# Substitutions in a nanobody modelled against a bacterial glyoxalase

The starting design was a nanobody (VHH) of 115 residues, for which modelling found no dependable position on its target, a glyoxalase from the Terrabacteria group. All structures and effects described here were computed, and none was confirmed by experiment.

Target: MRDAHDAFHLAIPARDLDEAERFYVRGLGAKLARRYDDRITLDFFGDQVVCHLSDRIDPDPRLYPRHFGVSFRERADFDRLLRLVRLRELAVFSPVSTRFEGTAEEHLTVVLRDPSNNLLEFKHYLDPRMMY

Starting nanobody: QVQLVESGGGLVQAGGSLRLSCAASGFTVRRASNYWYRQAPGKEREWVAAIWGSGGTTEYADSVKGRFTISRDNAKNTVYLQMNSLKPEDTAVYYCYVVWGDSYWGQGTQVTVSA

Co-folded model of the target and the binder:
Amino acid sequence: MRDAHDAFHLAIPARDLDEAERFYVRGLGAKLARRYDDRITLDFFGDQVVCHLSDRIDPDPRLYPRHFGVSFRERADFDRLLRLVRLRELAVFSPVSTRFEGTAEEHLTVVLRDPSNNLLEFKHYLDPRMMY
Amino acid sequence: QVQLVESGGGLVQAGGSLRLSCAASGFTVRRASNYWYRQAPGKEREWVAAIWGSGGTTEYADSVKGRFTISRDNAKNTVYLQMNSLKPEDTAVYYCYVVWGDSYWGQGTQVTVSA
């Protein structure tokens, strides 16, 4: 059972921890919580993401079935992410688009690619109740 | 254990220069993520510069690019912030901040830039 104080945990590979820190901390605005020779731990907007140093990097990533990211309850937060992506020139895997237009599940989405080919999908449901 | 000792702050006229130092013990600065932050009166603490990794990757806030240089001396286990072309808006308490294992803040050093 998870309380609101508990955090989701995800581990991802990173070919270079300095590149990962630049992308996640300086680029996306996540907070660096801990750093070791073989990993960094991020406060990823309230959840835990750990980047493990690895040479096992997918050279040809595909969005499905594996990616992670944030569903923003507020449109303004999604728009702020888009501004950061443009200003900081973060790599875009799939440009912003609308999914399921005209239905209850209608949402905006954008997919970023980190330096180790992990894919990050950021979403905003026009009706936030559809996040669940 | 981990200690951070900041020095080099002071009063300087606009256009002048200062070099801040953060002498570290209990860890190796080359292995850590090292940062400088600053906080002006009545404002939130803001990031200024970072140096991390064995290759010494650096990044700067837009407001200081071209004027400030972060560096480290691994033999002295010390991180520096060279501040050139100082402006009155650079007036703040400057903090070193280090992430190695856990994270650590220095006590801060005052920099005052008079017009």

Residues were numbered sequentially along each chain, without an antibody numbering scheme. Every substitution was made in the nanobody, and each mutant was compared with the template, the best design up to that point.

## R31→K and G101→L

Combining R31→K in CDR1 with G101→L in CDR3 gave a mutant that ranked lower, and the starting design remained the template. The first change kept a positive charge, while the second added a hydrophobic side chain. Neither design had a reliable pose, so contacts could not explain the difference.

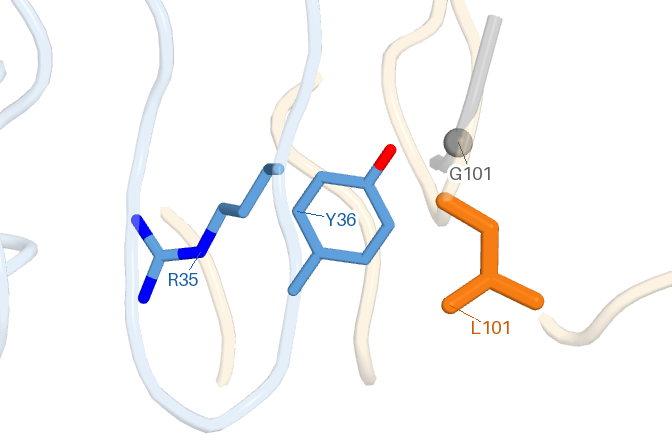
G101→L near target R35 and Y36, with the old side chain in gray, the new one in orange and target residues in blue. Dashes in these pictures mark polar contacts in a single prediction; some don't hold up in repeat predictions, and the text doesn't count them.

## E59→D

E59→D in CDR2 was expected to help and was carried forward. The nanobody now took up a defined position, with D59 forming a salt bridge to R22 on a target helix. Aspartate is one methylene shorter than glutamate and may have held the same charge at a more suitable distance.

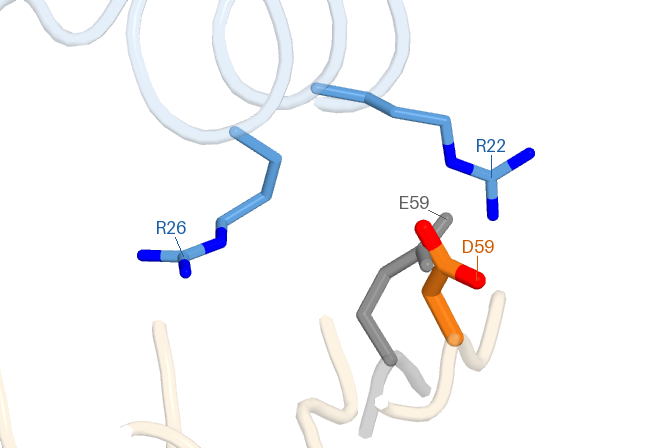
E59→D with target R22 and R26.

## V99→I

The CDR3 mutant V99→I ranked far lower and was discarded. V99 had nestled against L32, R34 and R35 on a target strand, but with isoleucine the complex could no longer be placed reliably. That one extra carbon cost so much suggested a tight fit.

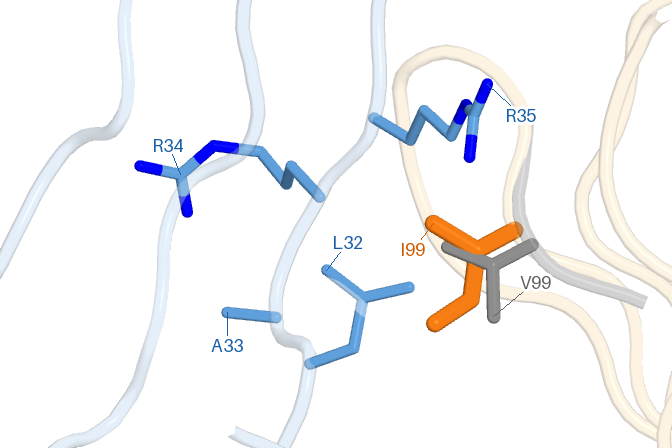
V99→I with target L32, A33, R34 and R35.

## W52→Y and G55→H

Together, W52→Y and G55→H in CDR2 ranked higher and gave a new template. W52 had lain against target D18, E21, R22 and R26, hydrogen-bonding to E21. The smaller tyrosine kept contact with the first three but lost that bond. Where G55 had made no lasting contact, H55 hydrogen-bonded to target D16 and rested against D18, with a backbone hydrogen bond there too. Nanobody W100 also gained contact with target R35. Histidine's polar ring plausibly suited this acidic patch, although neither substitution could be credited alone.

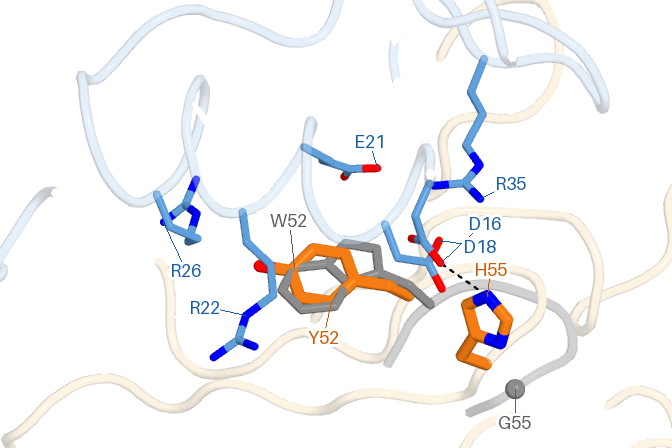
W52→Y and G55→H with target D16, D18, E21, R22, R26 and R35.

## Y52→H and Y97→F

Y52→H, paired with Y97→F in CDR3, was expected to hurt greatly, and the template was kept. H52 still met target D18 and E21, and hydrogen-bonded to E21, but no longer reached R22. Nanobody H55 lost its backbone bond to D18, and F97 lacked the slight contact of Y97 with target L32. The larger losses lay in CDR2, which hinted at position 52 without isolating it.

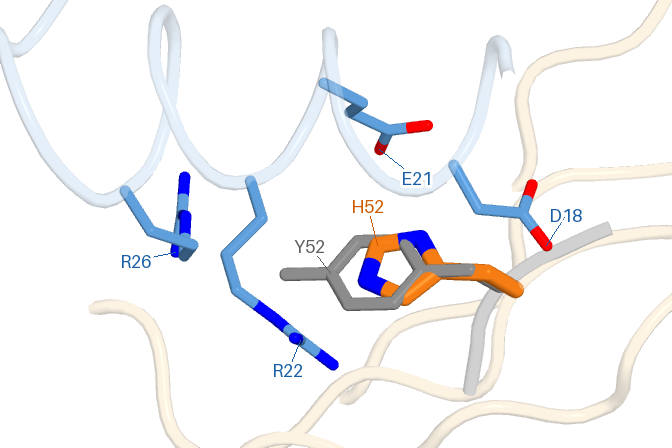
Y52→H with target D18, E21, R22 and R26.

## R31→E

Charge reversal by R31→E produced a much lower ranking and was not retained. R31 had formed a salt bridge with D37 in a target loop, whereas E31 merely grazed target R35. An ion pair had been exchanged for probable repulsion between two carboxylates.

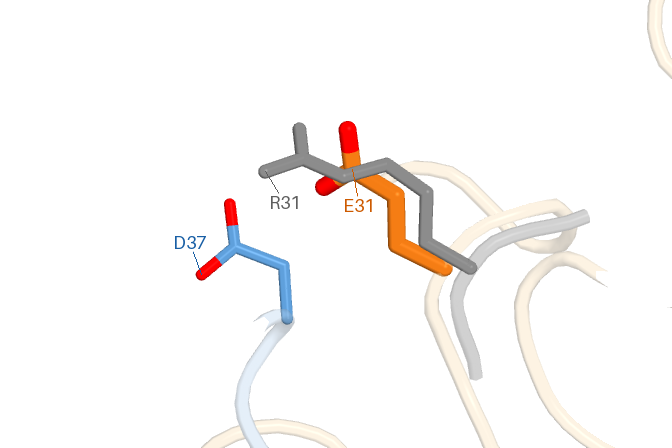
R31→E with target D37.

## Y52→R and V99→Y

The double mutant Y52→R and V99→Y fell far below the template and was dropped. No dependable pose remained once both the ring against the target helix and the valine against the strand were gone. Tyrosine probably crowded a site where even isoleucine had fared poorly, and R52 may have been repelled by target R22, but the two effects could not be separated.

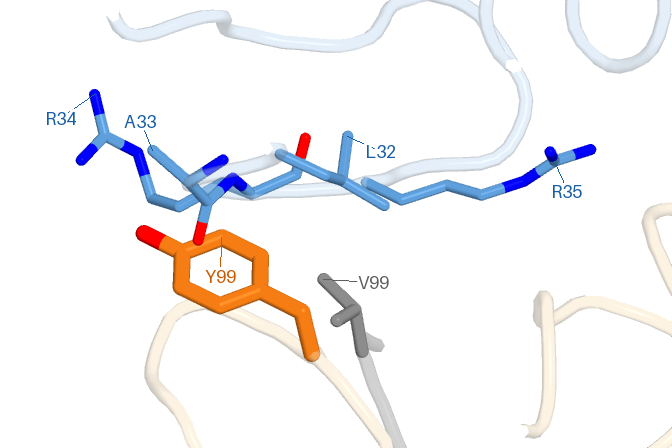
V99→Y laid onto the template's pose, with target L32, A33, R34 and R35.

## G53→E

G53→E in CDR2 was expected to do severe harm and was set aside. The glycine had lightly brushed target D18 and R35, and the mutant had no settled position. Although glutamate might have paired with R35, a long acidic side chain so near D18 was perhaps the greater liability.

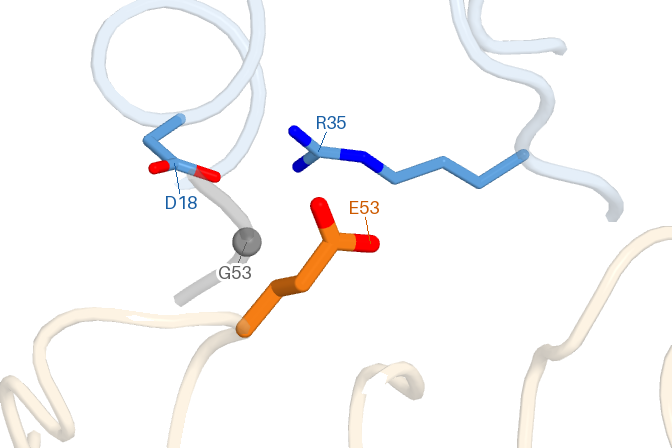
G53→E with target D18 and R35.

## D59→P

With D59→P the design ranked far lower, leaving the template unchanged. D59 had both leaned on target R22 and formed a salt bridge with it, and without it the pose became uncertain. Proline removed the charge and may also have distorted the backbone.

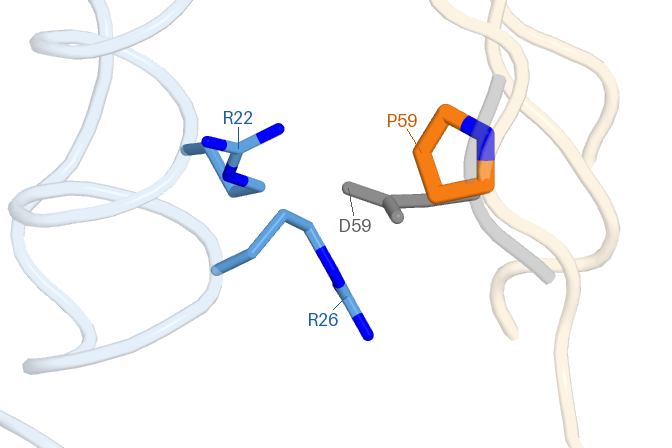
D59→P with target R22 and R26.

## G53→P

G53→P ranked higher and became the template. In place of glycine's faint contacts, the proline ring sat against target R35. Nanobody S33 lost a hydrogen bond to R35, and W100 lost its packing with target R35 and Y36, so the gain was not simply a matter of more contact. A compact, uncharged ring may have steadied CDR2 while avoiding the repulsion inferred for glutamate.

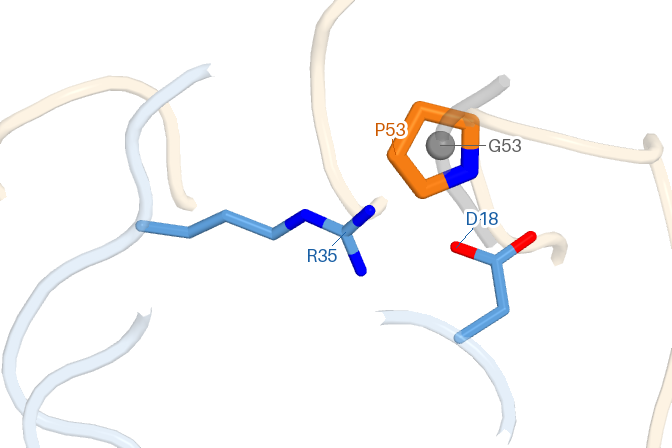
G53→P with target D18 and R35.

## G101→R

G101→R was expected to help and was adopted. G101 had made a backbone-to-backbone hydrogen bond with target R35. In the mutant, nanobody W100 supplied such a bond, and R101 lay against target Y36. Nanobody V99 lost contact with R35, while D59 regained close contact with target R22. CDR3 appeared to have shifted, keeping a backbone link while adding a side chain well suited to an aromatic ring. The earlier leucine here, tested alongside R31→K on an unsettled template, offered no clean comparison.

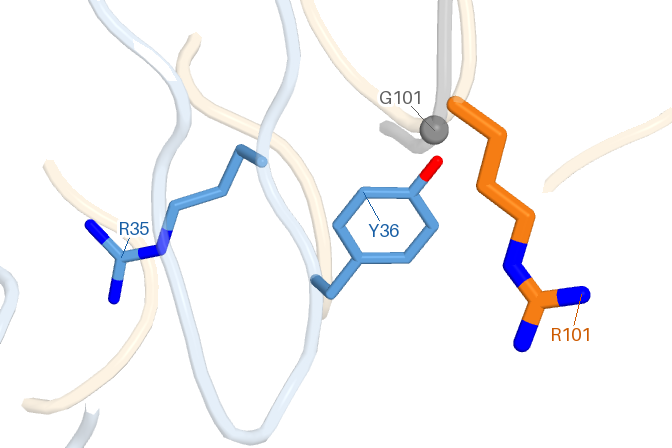
G101→R with target R35 and Y36.

## Y97→S

Y97→S left the ranking essentially unchanged and was not carried forward. Y97 had only skimmed target K31 and L32, and serine made no persistent contact. The ring evidently contributed little, suggesting that the earlier loss with Y52→H and Y97→F arose mainly at position 52.

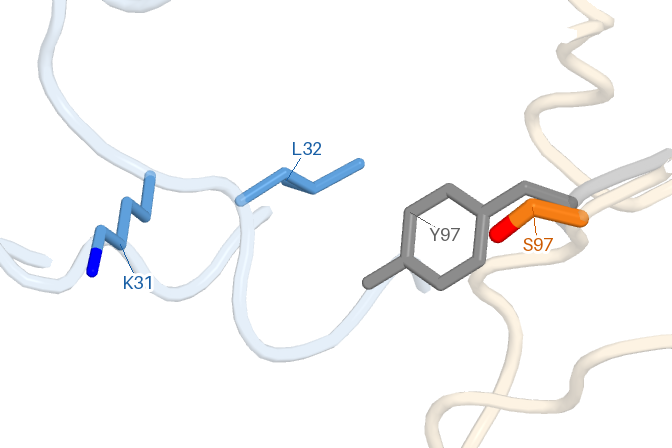
Y97→S with target K31 and L32.

## S103→I

The CDR3 substitution S103→I raised the ranking and was kept. Serine had made no steady contact, whereas isoleucine just reached target L32 and A33. A hydrophobic side chain suited these nonpolar neighbors, but so light a contact explained the gain only in part.

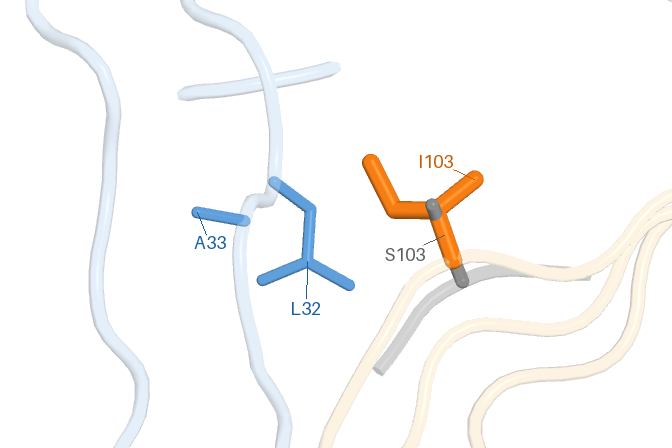
S103→I with target L32 and A33.

## Y35→A and Y52→V

Y35→A in CDR1, combined with Y52→V, was expected to hurt badly and was rejected. Nanobody Y35 had hydrogen-bonded to target E21, while Y52 covered D18, E21 and R22. Without both rings, no reliable pose was found. The small replacements probably left the helix poorly covered, though the share of each was unknown.

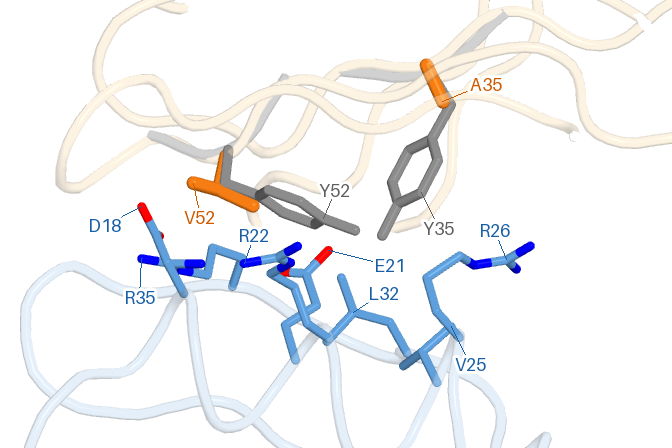
Y35→A and Y52→V laid onto the template's pose, with target D18, E21, R22, V25, R26, L32 and R35.

## Y52→N

On its own, Y52→N ranked far lower, and the template stood. N52 kept contact with target D18 and hydrogen-bonded to R26, but no longer lay against E21 or R22. Nanobody T57 gained a hydrogen bond to R22, and D59 gained packing and a salt bridge with R26. These new polar links apparently could not replace a broad aromatic surface, an inference consistent with the histidine, arginine and valine mutants.

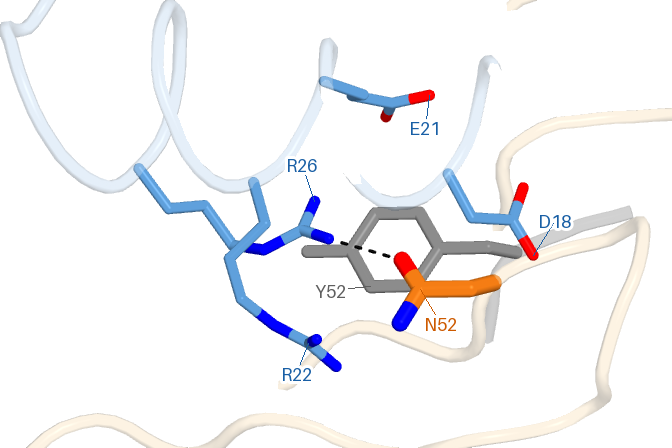
Y52→N with target D18, E21, R22 and R26.

## The final design

The best design carried W52→Y, G53→P, G55→H, E59→D, G101→R and S103→I. It ranked far above the start, and its interface was predicted with confidence.

Final nanobody: QVQLVESGGGLVQAGGSLRLSCAASGFTVRRASNYWYRQAPGKEREWVAAIYPSHGTTDYADSVKGRFTISRDNAKNTVYLQMNSLKPEDTAVYYCYVVWRDIYWGQGTQVTVSA

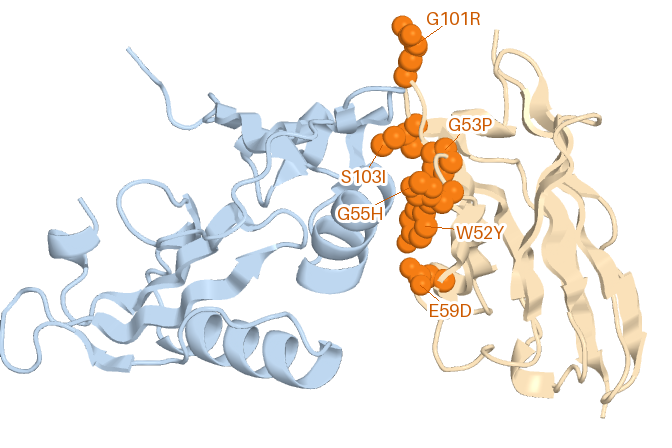
The final complex, with the target in pale blue, the nanobody in pale orange and side chains that differ from the start as orange spheres.

## What the predictions favored

Along the target helix, the predictions favored a large aromatic residue at nanobody position 52, with tyrosine spanning D18, E21 and R22, and a short acid at 59 paired with R22. Nanobody H55 engaged target D16 and D18. Supporting contacts, not tested individually, came from nanobody S33 and Y35 to target E21, W47 to R26, and S54 to D18 and R35.

At the target strand and adjoining loop, they favored valine at nanobody position 99 against L32 and R34, proline at 53 against R35, and a backbone bond from W100 to R35. Arginines served at 31, paired with target D37, and at 101, against Y36. Isoleucine at 103 was expected to help, while position 97 tolerated serine.

The changes predicted to be worth avoiding were glutamate at nanobody position 31 or 53, proline at 59, extra bulk at 99, and smaller or nonaromatic replacements for Y52, even when they added hydrogen bonds.